The starting design was a 63-residue helical minibinder that sat with its third helix against a eukaryotic peptidyl-prolyl cis-trans isomerase. All structures and binding effects described here were computed rather than measured.

Target sequence: MSRVFFDITQSGSSLGRIEFLLYDKVVPRTAKNFQQLCETKMYKNSKFHRVIKSFMIQGGDYTNHNGTGGRSIYGEKFNDENFDLKHDKPFLLSMANAGRNTNGSQFFITTVNTPHLNGKHVVFGEVTSGMDVVRKIEGTQTDRSDKPLADVIVSDCGNL

Starting binder: MSDYYELIEYFERKARAKGVRSPEELREYLRRDSLAAAELEARAGEPGASAEELFRRLLEVFR

The predicted pose of the binder on its target:
Amino acid sequence: MSRVFFDITQSGSSLGRIEFLLYDKVVPRTAKNFQQLCETKMYKNSKFHRVIKSFMIQGGDYTNHNGTGGRSIYGEKFNDENFDLKHDKPFLLSMANAGRNTNGSQFFITTVNTPHLNGKHVVFGEVTSGMDVVRKIEGTQTDRSDKPLADVIVSDCGNL
Amino acid sequence: MSDYYELIEYFERKARAKGVRSPEELREYLRRDSLAAAELEARAGEPGASAEELFRRLLEVFR
Repeated sequence: MSRVFFDITQSGSSLGRIEFLLYDKVVPRTAKNFQQLCETKMYKNSKFHRVIKSFMIQGGDYTNHNGTGGRSIYGEKFNDENFDLKHDKPFLLSMANAGRNTNGSQFFITTVNTPHLNGKHVVFGEVTSGMDVVRKIEGTQTDRSDKPLADVIVSDCGNL
Repeated sequence: MSDYYELIEYFERKARAKGVRSPEELREYLRRDSLAAAELEARAGEPGASAEELFRRLLEVFR
């Protein structure tokens, strides 16, 4: 199973590192997409552009930085691989989308159980270190559109 | 704990901040953004309402 990391900054200060375990055996295509985007530094300088306390934190729009963009390693979009894994705990890594079979590069990290997302979003990994960093991001002040008032930036990413 | 009317106002504000101006735009916004739809569904239970009823009331707000 692949392991990857994000280093996080806000207002020029480090918030710390988040480490992920990817579920390559259950969702190999979805896991490879995220791993490759980390390895090739595509997520570097991207933002957590949407933060909703007591729900999830969302990022991965490395083309538009606002939730309208991003691309997968396979092309603009790729299909939902399967829904075998459930949103049954916090700190799961899952694909953001714009409806069925629209996976690109955007993802979210859960901060509570989110069972209403089952069958709609592909779970493909989990946070293994830096849960405190995820909680710092979750707690940031946001505007009415859930955008952090001070950008939360992936300052680096890659393989572990 | 949010009451029902606070929740309506909350979702109205978020949708308007995304440029939603009409019931048709509200439907498209929630169809396109399944995380927004999932938040609505999850939070409808806080005041004991259904997601269907909360959505219906939001459509009325955007008329």

On the binder's helix 3, Leu35 nestled among the target's Met56, Phe108, Leu117 and His121, with Ser34, Ala38, Glu39 and Glu41 making contacts around it. The binder's Lys14, on helix 1, and Asp33, in a loop, formed salt bridges with the target's Asp146 and Arg50, respectively. Each candidate was made from the best design so far, called the baseline.

## Candidate 1: R31Q and L35W

Arg31, on helix 2, had no steady target contact, while Leu35 occupied the target's hydrophobic patch. Together, the swaps probably impaired binding, and the baseline stayed. No reliable pose emerged, but tryptophan may have been too bulky for that patch.

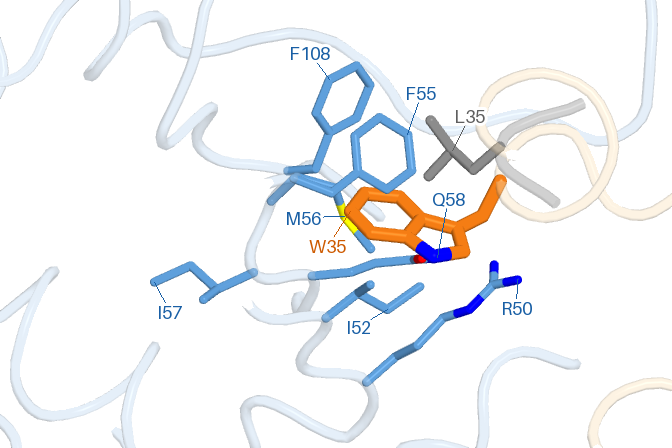
L35W laid onto the earlier pose, with the old side chain gray, the new one orange and target residues, including Met56 and Phe108, blue. Dashes in these pictures mark polar contacts in a single prediction; a bond that most other predictions lack is treated as absent in the text.

## Candidate 2: Y10R and L35V

These swaps shortened Leu35 and replaced Tyr10, which grazed the target's Ile52 and Asp146 from helix 1. The interface was likely worse than the baseline's. The new contacts were uncertain. Valine may have lacked leucine's reach, though the arginine could also be responsible.

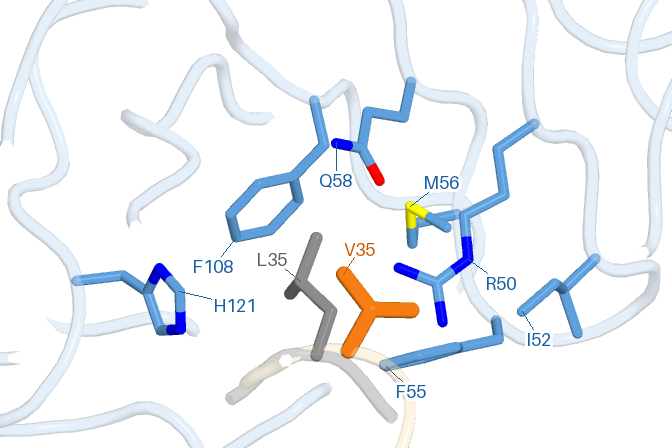
L35V laid onto the earlier pose, near the target's Met56, Phe108 and His121.

## Candidate 3: A17P and E39I

Ala17, on helix 1, rested against the target's Arg144, and Glu39 against its Ile52 and Phe55. Predicted affinity went down. The binder could not be placed reliably. Proline may have disrupted helix 1, but neither swap was tested alone.

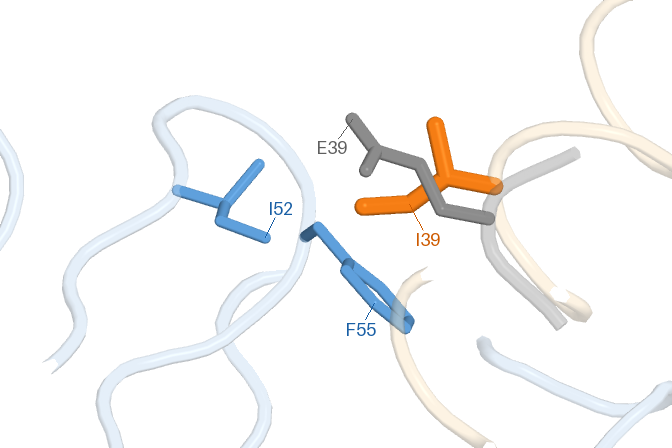
E39I laid onto the earlier pose, beside the target's Ile52 and Phe55.

## Candidate 4: G45E

Gly45, toward the end of helix 3, had no consistent contact with the target. The variant was a stronger predicted binder and became the baseline.

Glu45 hydrogen-bonded to the target's His116, a reach that glycine's missing side chain had not offered. That plausibly outweighed changes elsewhere: Ser34 lost its hydrogen bond to the target's Asn97, Glu41 lost its salt bridge to the target's Lys120, and the binder's Lys18 came near the target's similarly charged Arg50.

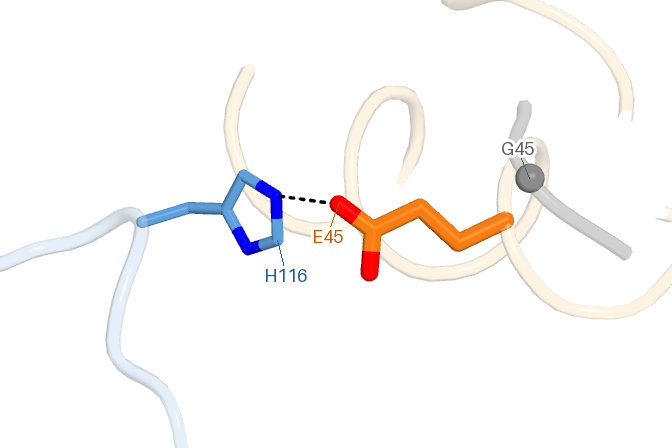
G45E beside the target's His116.

## Candidate 5: L26I and S34P

Leu26, on helix 2, made no steady target contact, whereas Ser34 hydrogen-bonded to the target's His121. The modelled interface was much less stable. There was no dependable pose, but proline lacks serine's hydroxyl and constrains the backbone, and either could have mattered.

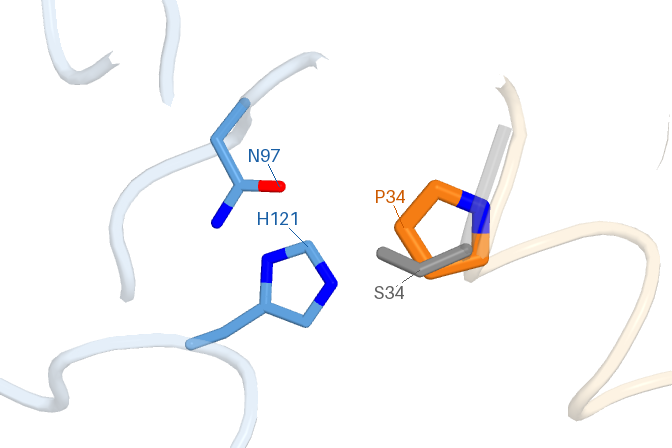
S34P laid onto the earlier pose, near the target's Asn97 and His121.

## Candidate 6: E45K

This swap reversed the charge of Glu45, the hydrogen-bond partner of the target's His116. With lysine in place, affinity was expected to be lower. Its contacts were unresolved, but a lysine side chain cannot accept a hydrogen bond as glutamate does, which may explain the loss.

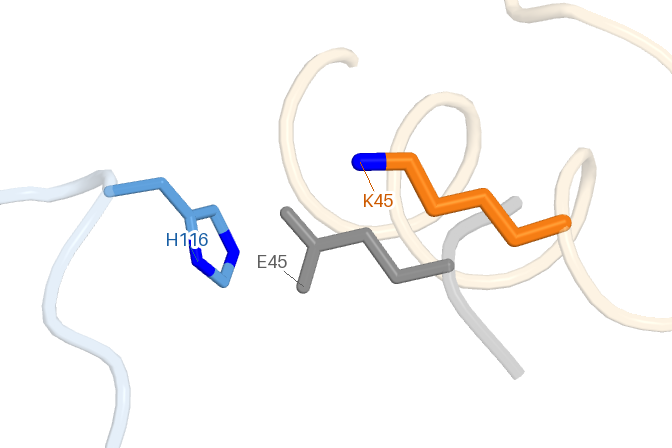
E45K beside the target's His116.

## Candidate 7: K14R

Lys14 formed the salt bridge to the target's Asp146, and arginine kept its positive charge. The swap probably impaired binding severely. No clear pose showed why, although charge alone was apparently not enough.

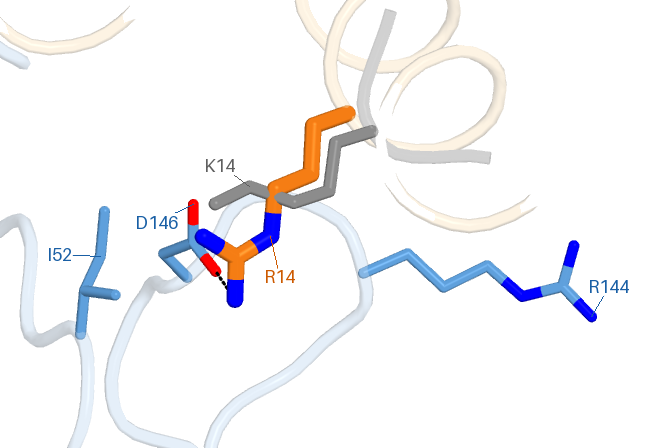
K14R with the target's Ile52, Arg144 and Asp146.

## Candidate 8: E39Y and A42N

On helix 3, Glu39 lay against the target's Ile52 and Phe55, and Ala42 brushed its His116. The interface was likely far worse than the baseline's. Placement was uncertain, but two larger side chains may have crowded this face of the helix.

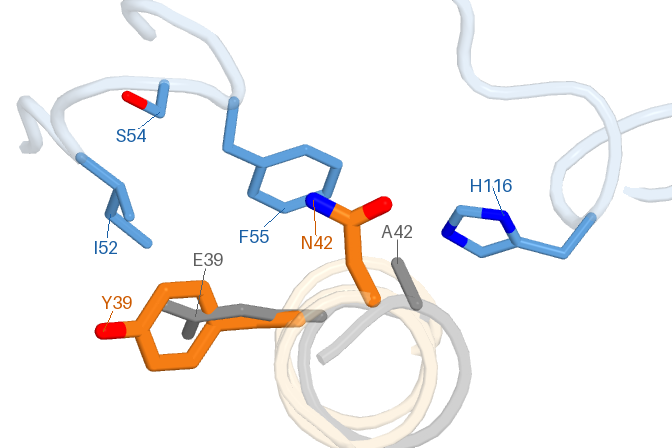
E39Y and A42N with the target's Ile52, Phe55 and His116.

## Candidate 9: K14N

A shorter, neutral side chain replaced the lysine that paired with the target's Asp146. Predicted affinity fell sharply. No trustworthy pose emerged. Asparagine cannot form a salt bridge, and alongside K14R, this suggested that lysine's shape mattered as well as its charge.

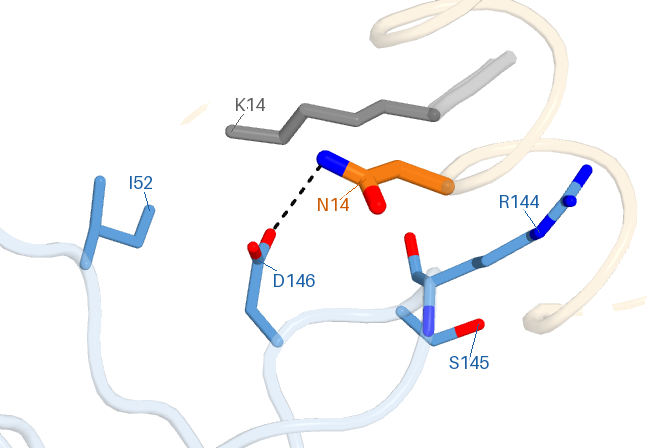
K14N with the target's Arg144, Ser145 and Asp146.

## Candidate 10: E39R

Glu39, lying on the target's Ile52 and Phe55, was now changed alone. The variant was a much weaker predicted binder than the baseline, with no reliable placement. Every candidate that replaced this glutamate had lost ground, hinting that its size or charge suited the site, though its contacts did not explain why.

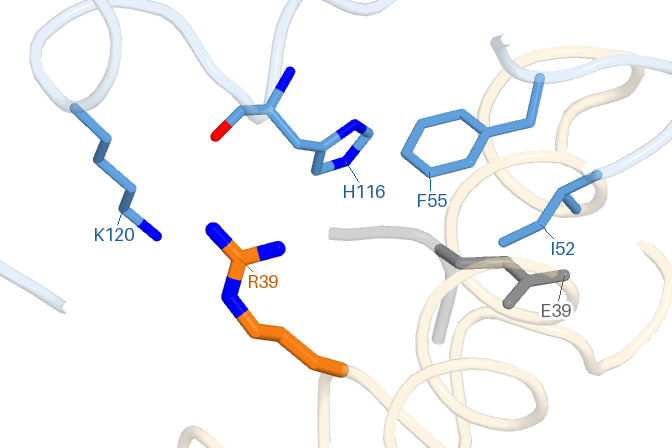
E39R laid onto the earlier pose, near the target's Ile52 and Phe55.

## Candidate 11: E45G and L58F

One swap removed the glutamate bonded to the target's His116, and the other enlarged Leu58, a helix 4 residue without steady target contact. The interface was plausibly far less stable. Its geometry was unresolved. Losing the hydrogen bond may have hurt, and phenylalanine may have disturbed the binder's own packing.

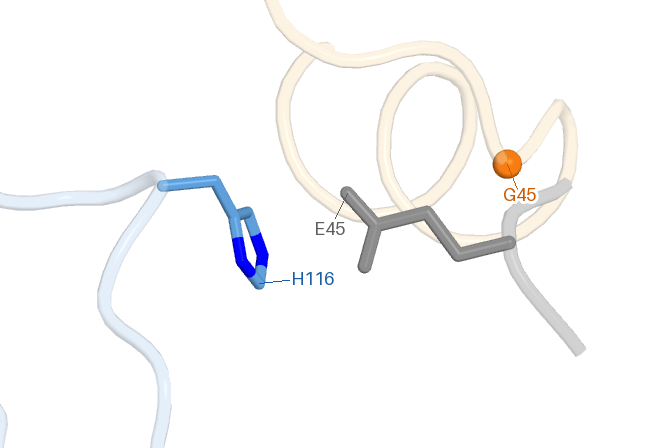
E45G beside the target's His116.

## Candidate 12: K14W

A large aromatic side chain replaced Lys14, the partner of the target's Asp146. Affinity was expected to be far lower. The binder found no convincing pose, and the result again fitted a preference for a slender, positively charged side chain here.

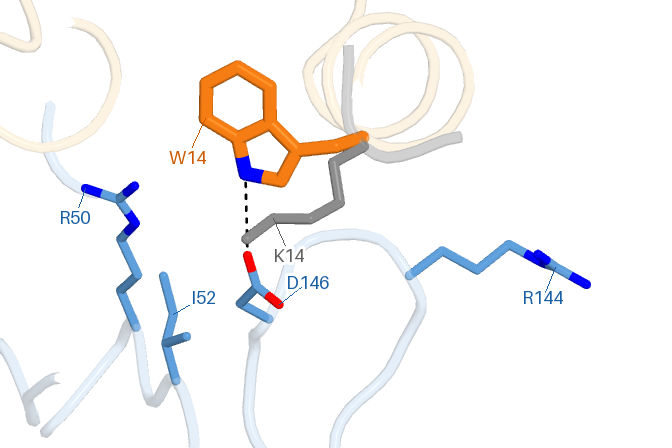
K14W with the target's Ile52, Arg144 and Asp146.

## Candidate 13: Y29F and R32Q

On helix 2, Tyr29 skimmed the target's Arg50, and Arg32 its Asn97, Ala98 and Gly99. The pair probably did substantial harm to binding. No reliable pose emerged, and such light original contacts did not explain so large a drop.

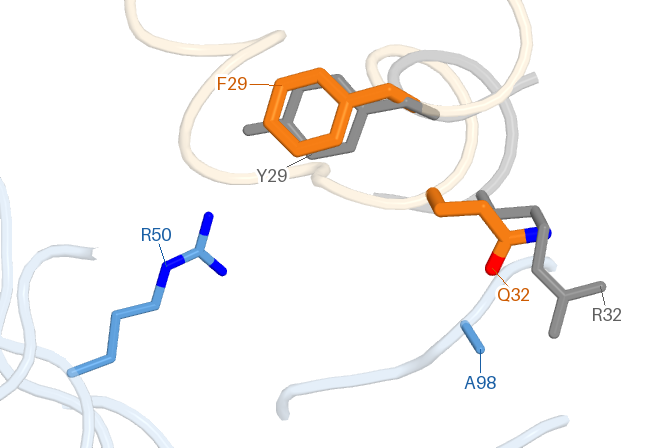
Y29F and R32Q laid onto the earlier pose, near the target's Arg50 and Ala98.

## Candidate 14: E41A and P47L

On helix 3, Glu41 leaned on the target's His116, while Pro47 had no steady target contact. The interface was likely far better than the baseline's, and both swaps were carried forward alongside G45E.

Ala41 still touched the target's His116, and Leu47 made no lasting contact. Elsewhere, the binder's Arg13, Leu35 and Ala38 gained packing against the target's Arg144, Met56 and His116, respectively, while Leu35 lost contact with the target's His121. The smaller alanine may have let the helix settle more snugly, or removing proline may have relaxed the backbone. Neither swap can take the credit alone.

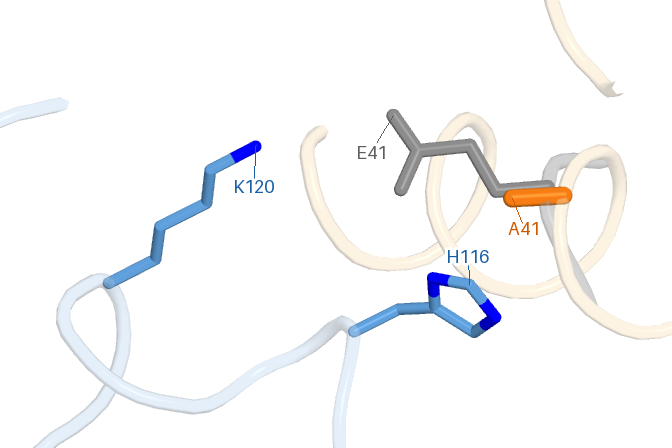
E41A with the target's His116 and Lys120.

## Candidate 15: S34P and A42G

Ser34 hydrogen-bonded to the target's His121, and Ala42 lightly touched its His116. Predicted affinity dropped steeply from the new baseline.

Pro34 rested on the target's Ala98 without that hydrogen bond, while Gly42 still grazed its His116. Leu35 traded the target's Met56 for His121, and the binder's Arg13 and Ala38 lost packing against the target's Arg144 and Phe55, respectively. Both candidates containing S34P fared badly, casting suspicion on proline, though glycine could also have loosened the helix.

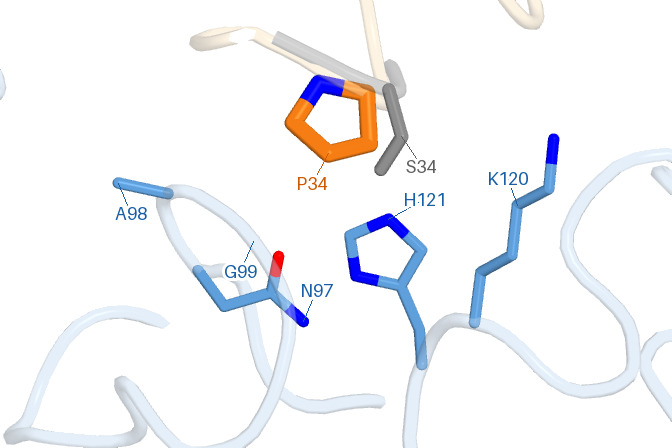
S34P with the target's Asn97, Ala98 and His121.

## Candidate 16: R31E

This swap reversed the charge of Arg31, which had no consistent target contact. The variant was predicted to bind about as well, and the baseline was kept. Glu31 made no steady contact either, probably explaining the tolerance. That also made L35W the likelier culprit in the first candidate.

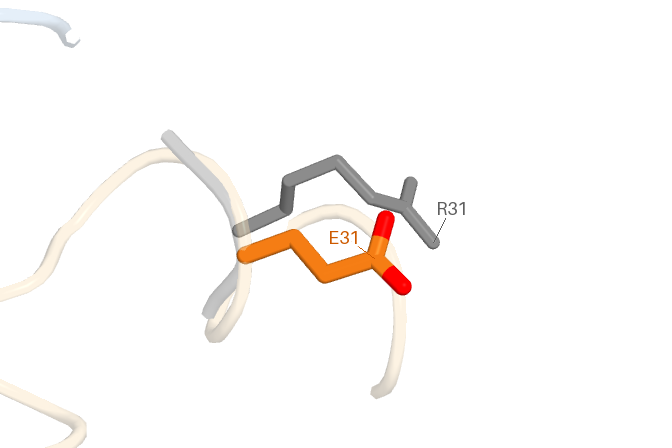
R31E, with no target residue close enough to be drawn.

## Candidate 17: A17S and L35F

In this baseline, Ala17 touched the target's Ser145, and Leu35 sat among its Phe55, Met56, Phe108 and Leu117. The modelled interface was much less stable. The new contacts could not be established. Phenylalanine may have fitted the patch poorly, although serine could have contributed.

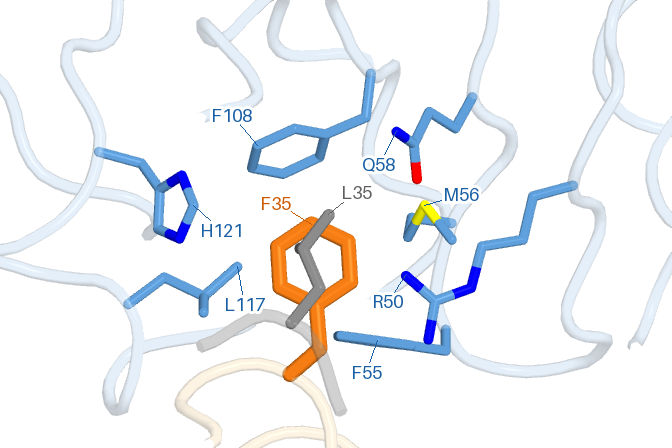
L35F with the target's Phe55, Met56, Phe108 and Leu117.

## The resulting design

The best design was candidate 14, carrying G45E, E41A and P47L. It had a confidently modelled interface and was predicted to bind far better than the start.

Final binder: MSDYYELIEYFERKARAKGVRSPEELREYLRRDSLAAAELAARAEELGASAEELFRRLLEVFR

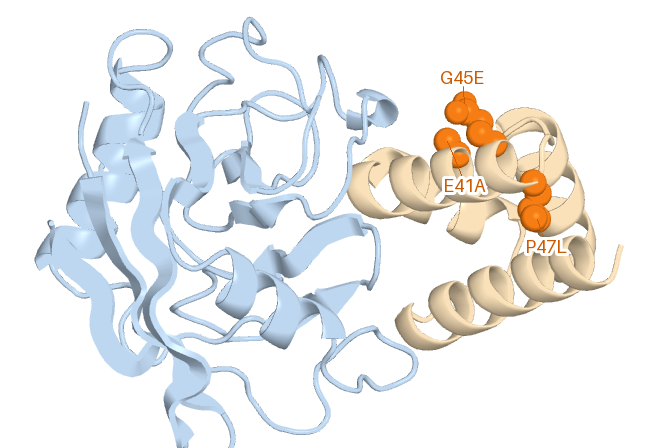
The whole final complex, with the target pale blue, the binder pale orange and the side chains changed by E41A, G45E and P47L as orange spheres.

## What this target wants

The predictions favored a helix presenting leucine at binder position 35 to the target's Phe55, Met56, Phe108 and Leu117. Larger and smaller replacements all lost ground, though always alongside another swap. On the same helix, the favored design had small alanines at 38 and 41 against the target's His116, and glutamate at 39 over its Ile52 and Phe55. Leucine at 47 arrived with Ala41, without a direct role in contact.

Polar partners surrounded that core. Single swaps supported glutamate at binder position 45 for the target's His116, and lysine specifically at 14 for its Asp146. Paired swaps suggested keeping serine at 34 for the target's His121. The binder's Asp33 also paired with the target's Arg50, and the binder's Arg43 hydrogen-bonded to the target backbone at Lys53 and Ser54, but neither was varied.

The predictions argued against replacing the binder's Lys14 or putting positive charge at 39 or 45. Less directly, they discouraged proline at 17 or 34, resizing Leu35, and changing Tyr29 and Arg32 together.